The starting design was a 113-residue nanobody, modelled against a head-tail adaptor protein from Pseudomonadota, with CDR2 supplying most of the interface. All structures and binding effects described here were predicted by computation, and none was measured.

Target sequence: MTSPLAGLSRTIGSALSGIFFDAVLYRDAAAAGPNDWTPGAVTTTSYPCKALADAWSAYQIAGGMVAGSDAKVLILAASLSIEPQAGDRVTVRGETYALVSDGGSRPAVMGDPAKALWECRGRR

Starting nanobody: DVQLQASGGGSVQAGGSLRLSCVASQNISTFPATGWYRQVPGSQRERVALIVLESILYAGSVEGRFTISRDNAKNSIYLQMNNLKPEDSAVYYCRAVKDDDYWGQGTQVTVSS

Here is the predicted structure of the unmutated complex.
Amino acid sequence: MTSPLAGLSRTIGSALSGIFFDAVLYRDAAAAGPNDWTPGAVTTTSYPCKALADAWSAYQIAGGMVAGSDAKVLILAASLSIEPQAGDRVTVRGETYALVSDGGSRPAVMGDPAKALWECRGRR
Amino acid sequence: DVQLQASGGGSVQAGGSLRLSCVASQNISTFPATGWYRQVPGSQRERVALIVLESILYAGSVEGRFTISRDNAKNSIYLQMNNLKPEDSAVYYCRAVKDDDYWGQGTQVTVSS
């Protein structure tokens, strides 16, 4: 039986899907090299999602949490099959943002046990 | 059905300020998204400022000059616009999202040099 709380993130995600843009999250993984001095191949996996990107507030920049050129990248949790992490890159509306953890990028959790948004710090 | 009434537009010289208001016909405190868009004739509406759950987003062109806020007791959304530029001239629409999209009727902002 599905918990009513487990469905809230999907309900919020459906309501918000018309505001967010189609986006793609890219994640690199390196295979082990054949020896210690030969790097392995890097594989890039793409994950479609829904995202918005915008500037951080002047208050957050002044407080040193983010650089002035950084973007706030919101990702609908229901639209992304993995959890975003530092080192991932998100492309939305023709701009690519590297996700960085410096200064506190964190997933957003919407006042209940279900996640609805990931709030990420992006660097172009 | 939700009705949104936008007001506060007008004409102002570059560098001036305006405060837009949008009053909702019902409680919008639980709406996942509320905000402001603008449209110049011949173009699509573009996002200006948006409150998505607990997150606030601004278009890069208005960051540091515009401030969005919401007063849940008055069912209202505000846009404080400072240091206005001629390129800010547009019709400004408030938007609220719940089970559907709801739009205000628009309020004209005209900034002259």

Numbering runs sequentially along each chain, without an antibody scheme. In CDR2, Val52 sat among the target's hydrophobic Leu16, Phe20, Leu74 and Leu117, Leu53 met target Ile12 and Leu117, and Leu57 lay across target Leu52, Asp54, Lys72 and Leu74. Ser55 hydrogen-bonded to target Glu119, while the backbones of Ile56 and Tyr58 bonded to target Lys72 and Asp54, respectively. Pro32 of CDR1 rested on target Leu16, and framework Arg47 bonded to the backbone of target Ala53. This nanobody initially served as the parent sequence, the best so far, from which each design was made and against which it was judged.

The first design had serine in place of Leu53 and aspartate in place of Ser55, and was predicted to impair binding. No reliable pose emerged. Serine removed a hydrophobic side chain from target Ile12 and Leu117, and aspartate might have repelled target Glu119.

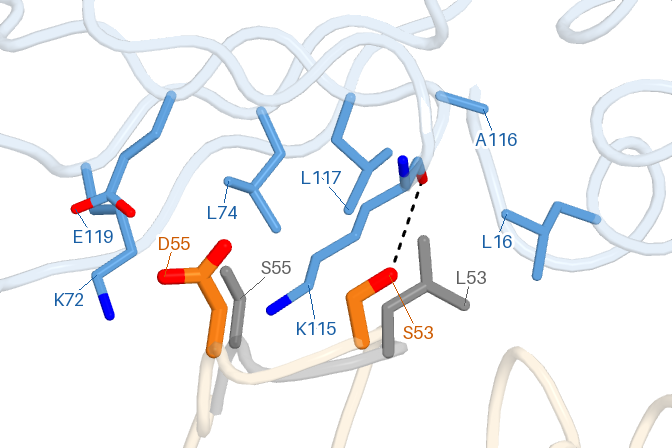
Ser53 and Asp55 near target Leu117 and Glu119, with old side chains gray, new ones orange and target residues blue. These views use one predicted model apiece and draw its polar contacts as dashes; only those that persist from model to model count as bonds in the text.

Phenylalanine in place of Leu50, serine in place of Leu53, leucine in place of Glu54 and glycine in place of Tyr58 together impaired predicted binding. This CDR2 variant could not be placed with confidence. Losing Leu53's hydrophobic contacts was again a possible cause.

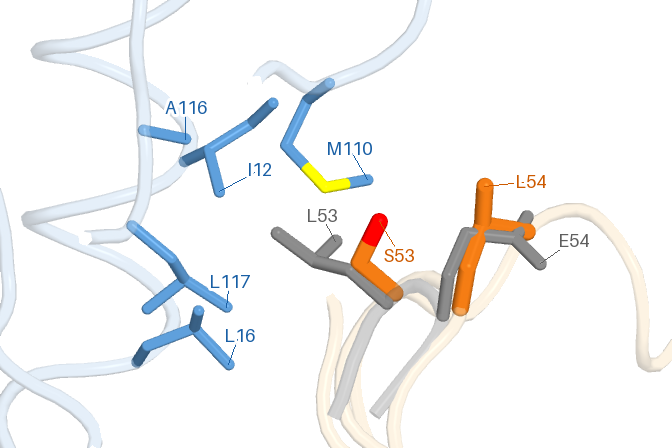
Ser53 and Leu54, overlaid on the parent pose, near target Ile12 and Leu117.

With aspartate in place of Pro32 and tyrosine in place of Val52, binding was predicted to be impaired. The pose was uncertain, but a charge beside target Leu16 and a large ring in valine's hydrophobic niche could each have fitted poorly.

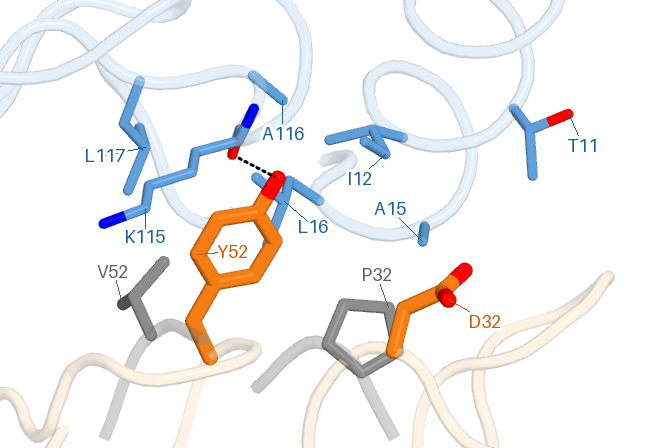
Asp32 and Tyr52 near target Ile12, Leu16 and Leu117.

The next design carried isoleucine in place of Val52, phenylalanine in place of both Leu53 and Tyr58, and lysine in place of Leu57. It was predicted to impair binding and gave no dependable complex. Lysine may have been ill suited to a site bordered by target leucines and the positive Lys72.

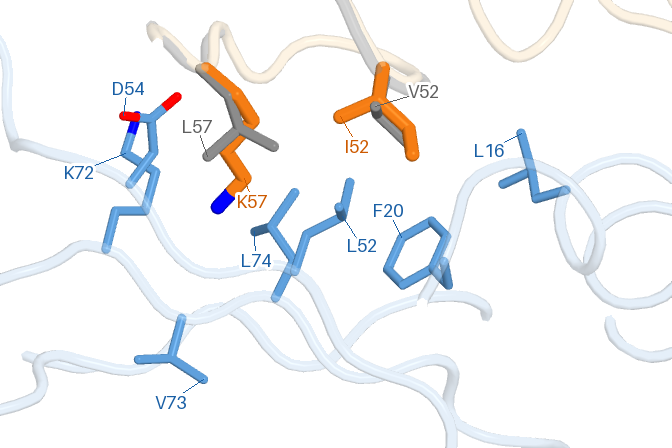
Ile52 and Lys57, overlaid on the parent pose, near target Phe20, Lys72 and Leu74.

Isoleucine in place of Leu53, with asparagine in place of Tyr58, left predicted binding about the same, and neither was kept. Isoleucine, similar in size and character to leucine, preserved the contacts with target Ile12 and Leu117. Asn58 only grazed target Asp54, and Val52 lost touch with target Leu16, at little apparent net cost.

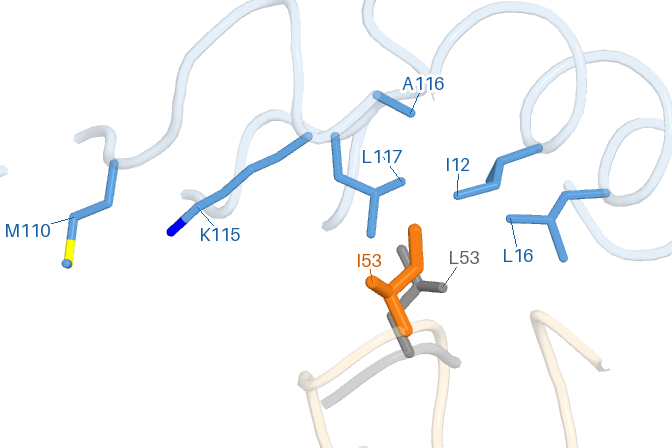
Ile53 near target Ile12 and Leu117.

A design with glycine in place of Leu50, tryptophan in place of Leu53, asparagine in place of Ser55 and leucine in place of Lys98 in CDR3 was predicted to impair binding. Its placement was unresolved. Tryptophan may have been too bulky between target Ile12 and Leu117, though the other substitutions could also have contributed.

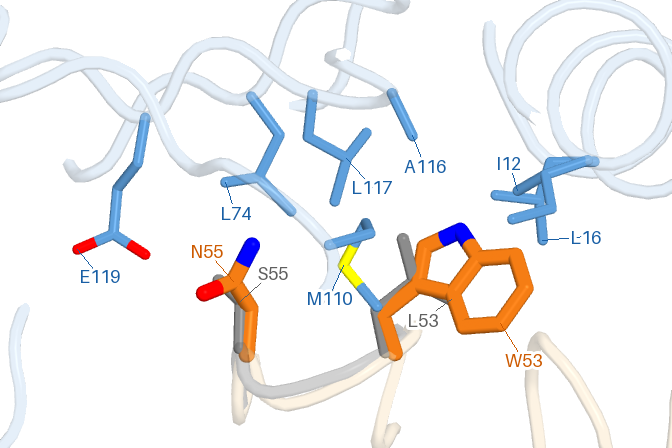
Trp53 and Asn55, overlaid on the parent pose, near target Ile12, Leu117 and Glu119.

Leucine in place of Pro32, phenylalanine in place of both Val52 and Glu54, and arginine in place of Tyr58 were likewise predicted to impair binding. With no trustworthy pose, the cause stayed open, although this was the second unfavorable design with an aromatic ring at position 52.

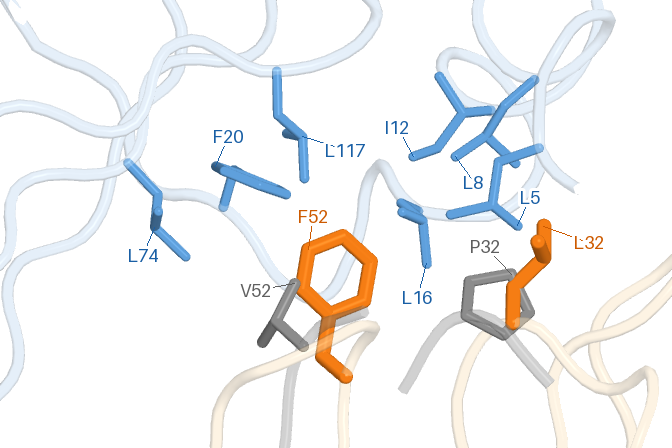
Leu32 and Phe52 near target Leu16, Phe20 and Leu117.

Combining isoleucine in place of Val52 with proline in place of Ser55 made little difference to predicted binding, so the parent sequence stayed. Ile52 retained target Leu16, Phe20 and Leu117 but not Leu74. Proline gave up serine's contact with target Leu74 and its hydrogen bond to Glu119, resting on Leu117 instead, which suggested that the bond was dispensable.

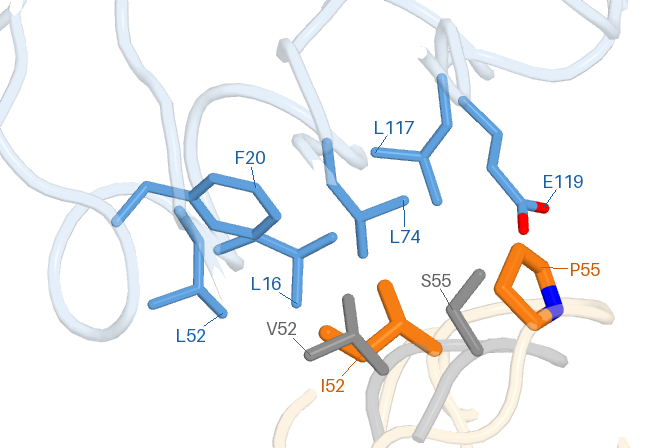
Ile52 and Pro55 near target Leu16, Leu117 and Glu119.

Aspartate in place of Tyr58 and leucine in place of Lys98 were predicted to improve binding, and both entered the parent sequence. The contacts did not explain the gain. Position 58 kept its backbone hydrogen bond to target Asp54, and position 98 still only brushed target Ala15.

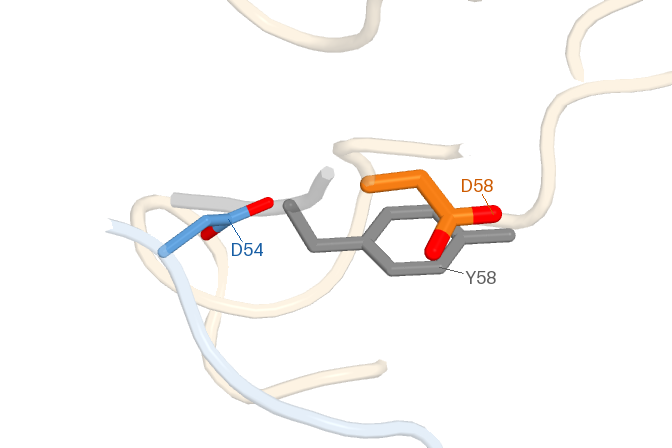
Asp58 beside target Asp54.

Next came methionine in place of Leu57, tyrosine in place of Asp58, phenylalanine in place of Ala59 and isoleucine in place of Arg95. Predicted binding improved, and this became the parent sequence. The long, flexible Met57 kept leucine's contacts and also reached target Ala53 and Lys72, while Phe59 settled against target Leu52, which alanine had not reached. Tyr58 kept the backbone bond, and Ile95 remained at the fringe of target Ile19. Arg47 traded a salt bridge with target Asp54 for a bond to the Ile19 backbone and contact with Phe21. Broader nonpolar coverage plausibly helped, but no substitution was tested alone.

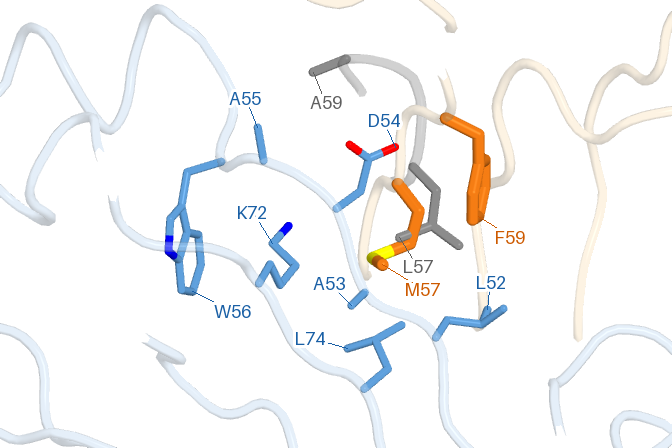
Met57 and Phe59 near target Leu52, Ala53, Lys72 and Leu74.

Valine in place of Ile28, leucine in place of Pro32, threonine in place of Asp99 and serine in place of Asp100 were predicted to improve binding, and all were carried into the parent sequence. Leu32 spanned target Ile12 and Leu16, where proline had met only Leu16. The other three made no consistent target contact, so leucine offered the most visible explanation, though removing two negative charges might also have mattered. Elsewhere, framework Glu63 gained contact with target Trp56, and Val97 lost target Ala15.

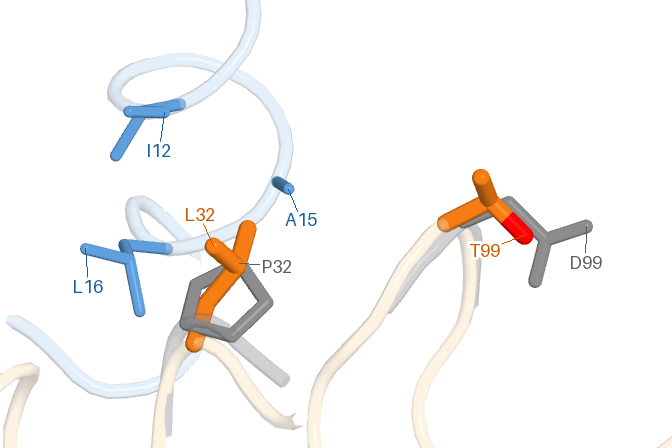
Leu32 and Thr99 with target Ile12, Ala15 and Leu16.

Glycine in place of Leu50 and valine in place of Ile95 were predicted to impair binding greatly. Both original residues had only skirted target Ile19, yet the pose shifted. Val95 met target Ala15, Leu32 lost target Ile12, and Arg47 left target Ile19 and Phe21 for neighboring backbone bonds. The larger side chains may have supported the binding surface from within.

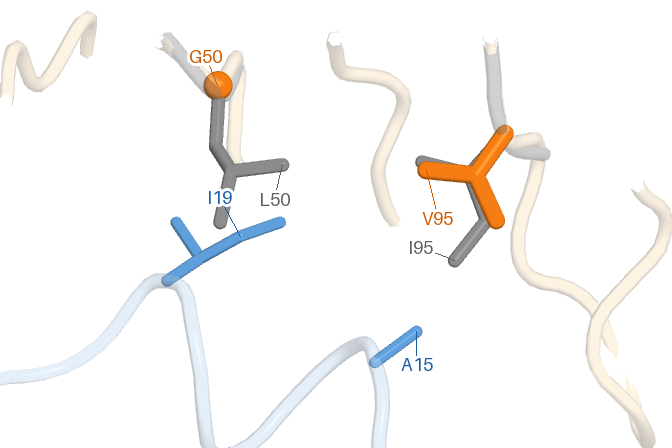
Gly50 and Val95 near target Ala15 and Ile19, with the parent overlaid on the new pose.

With isoleucine in place of Val52, arginine in place of both Ser55 and Ile95, and alanine in place of Phe59, predicted binding was strongly impaired. Arg55 formed a salt bridge with target Glu119, but Ile52 lacked valine's contacts with target Leu74 and Leu117, and Ala59 no longer reached target Leu52. Arg47 returned to target Asp54 from Ile19 and Phe21. The salt bridges apparently could not compensate for the lost packing.

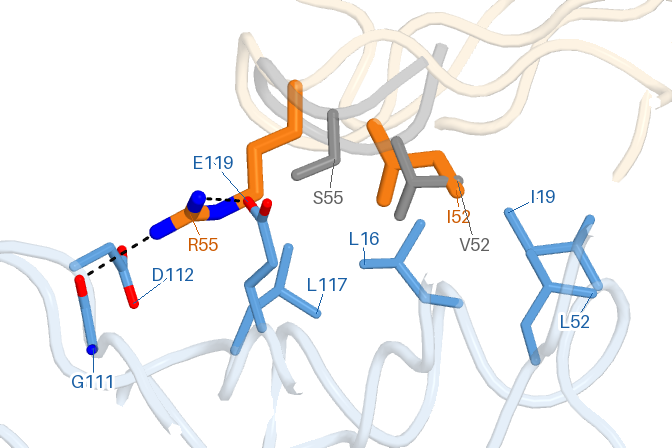
Ile52 and Arg55 near target Leu16, Leu117 and Glu119.

Glutamine in place of Met57 and tyrosine in place of Phe59 were predicted to impair binding severely. Of methionine's target contacts, glutamine kept only Leu52. Tyr59 moved to target Phe21 and hydrogen-bonded to the Ile19 backbone, while the pose shifted and Leu32 lost target Leu16. Added polarity at these sites may have favored a poorer arrangement.

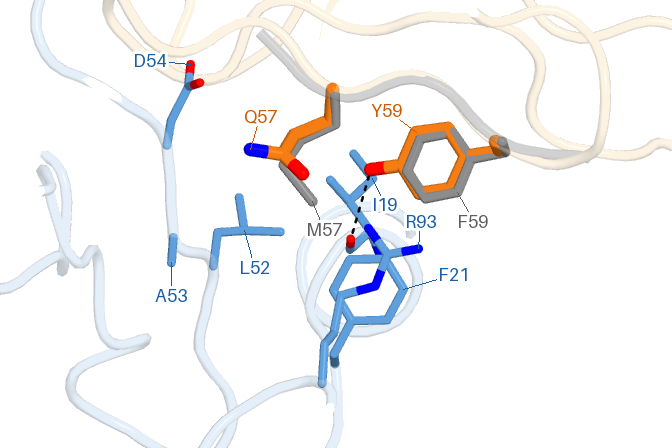
Gln57 and Tyr59 near target Ile19, Phe21 and Leu52, with the parent overlaid on the new pose.

Another design had isoleucine in place of Val52 and phenylalanine in place of Ser55, Leu98 and Asp101. The predicted impairment of binding was large. Phe55 spread over target Leu74, Asp112, Leu117 and Glu119, and Phe101 reached target Ile19. However, Ile52 lacked target Leu74 and Leu117, Tyr58 lost a backbone bond to target Ala55, and Glu63 came near the like-charged target Asp54. The added bulk may have disturbed the seating of CDR2.

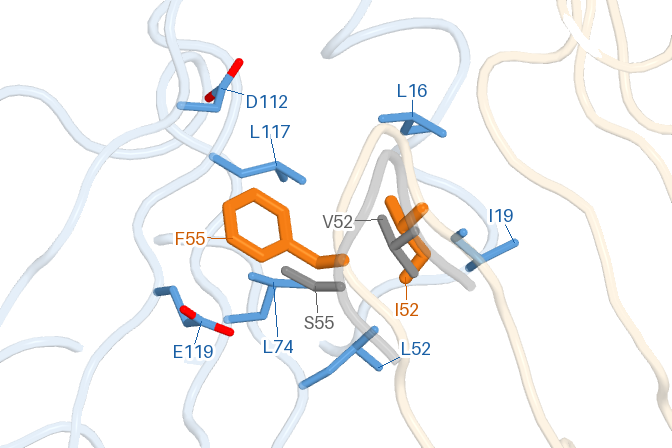
Ile52 and Phe55 near target Leu74, Leu117 and Glu119.

Phenylalanine in place of Leu32, asparagine in place of Leu53, and glutamine in place of both Leu98 and Asp101 impaired predicted binding. Phe32 kept leucine's contacts and Gln101 bonded to the backbone of target Ala15, but the polar Asn53 left target Leu117 for Lys115. Val52 lost target Leu16 and Ile56 its bond to target Lys72, suggesting a looser CDR2.

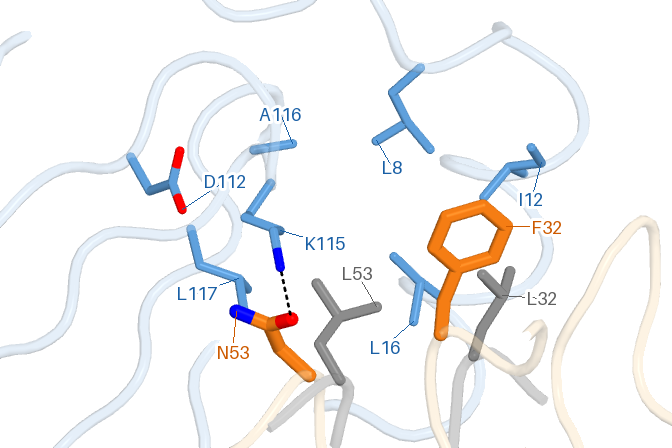
Phe32 and Asn53 near target Ile12, Leu16, Lys115 and Leu117.

Aspartate in place of Ile56, asparagine in place of Met57, and methionine in place of both Leu98 and Asp101 were predicted to impair binding substantially. No credible pose was found. The short, polar asparagine probably could not replace methionine's reach between target Leu52 and Leu74.

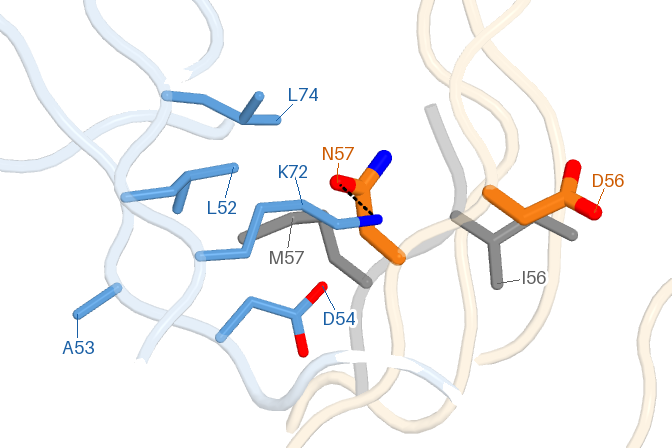
Asp56 and Asn57 near target Leu52, Lys72 and Leu74.

For isoleucine in place of Val52, leucine in place of Met57, arginine in place of Ile95 and glycine in place of Ser100, the prediction was a large impairment of binding. The complex could not be modelled reliably. Leu57 and Arg95 undid part of an earlier favorable set, but the cause could not be isolated.

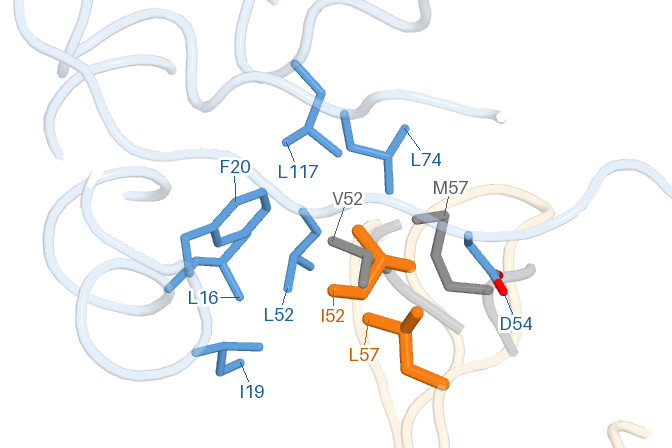
Ile52 and Leu57 near target Phe20, Leu52 and Leu74.

Tyrosine in place of Leu32, alanine in place of Leu53, threonine in place of Val97 and phenylalanine in place of Leu98 were predicted to impair binding sharply. Tyr32 extended to target Ala116 and Leu117, and Phe98 reached target Ile12. However, Ala53 scarcely met target Leu117, Thr97 exchanged target Ile19 for Ala15, and both Ile56 and Met57 lost target Lys72. New aromatic contacts seemed a poor substitute for a well-seated CDR2.

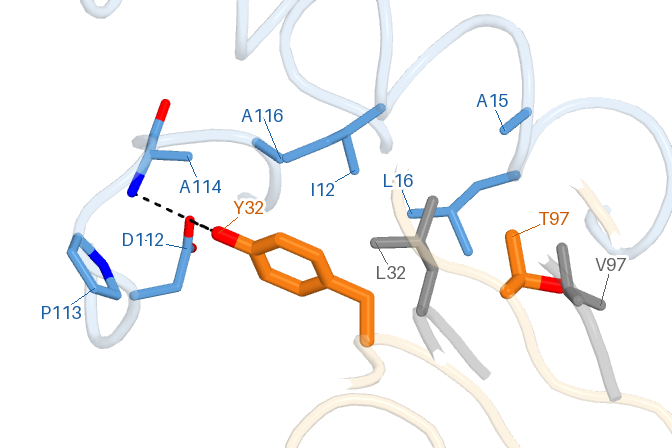
Tyr32 and Thr97 near target Ile12, Ala15, Leu16 and Ala116.

The best design overall was the one that introduced Val28, Leu32, Thr99 and Ser100 while inheriting Met57, Phe59, Ile95 and Leu98. It had a confidently modelled interface and was predicted to improve binding greatly over the start.

Final nanobody: DVQLQASGGGSVQAGGSLRLSCVASQNVSTFLATGWYRQVPGSQRERVALIVLESIMYFGSVEGRFTISRDNAKNSIYLQMNNLKPEDSAVYYCIAVLTSDYWGQGTQVTVSS

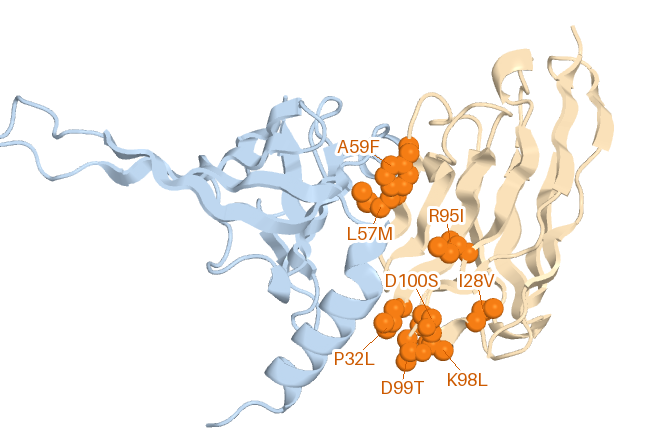
The final complex, with the target pale blue, the nanobody pale orange and side chains differing from the start as orange spheres.

For this target, the predictions favored aliphatic side chains over the hydrophobic patch around its Ile12, Leu16, Ile19, Phe20, Leu74 and Leu117: binder leucine at 32, valine at 52, leucine or isoleucine at 53 and valine at 97. Around target Leu52, they favored binder methionine at 57 and phenylalanine at 59. The backbones of binder residues 56 and 58 anchored CDR2 to target Lys72 and Asp54, and Arg47 met target Ile19 and Phe21. Position 55 did best with a compact side chain, and Leu50 and Ile95 appeared worth keeping despite little direct contact.

Since substitutions always came in groups, the cautions are inferences. The predictions disfavored designs with aromatic rings at 32, 52 or 53, small or polar residues at 53, polar or charged residues at 57, bulky or charged residues at 55, and glycine at 50. Extra hydrogen bonds or salt bridges did not rescue predicted binding when the CDR2 fit was disturbed.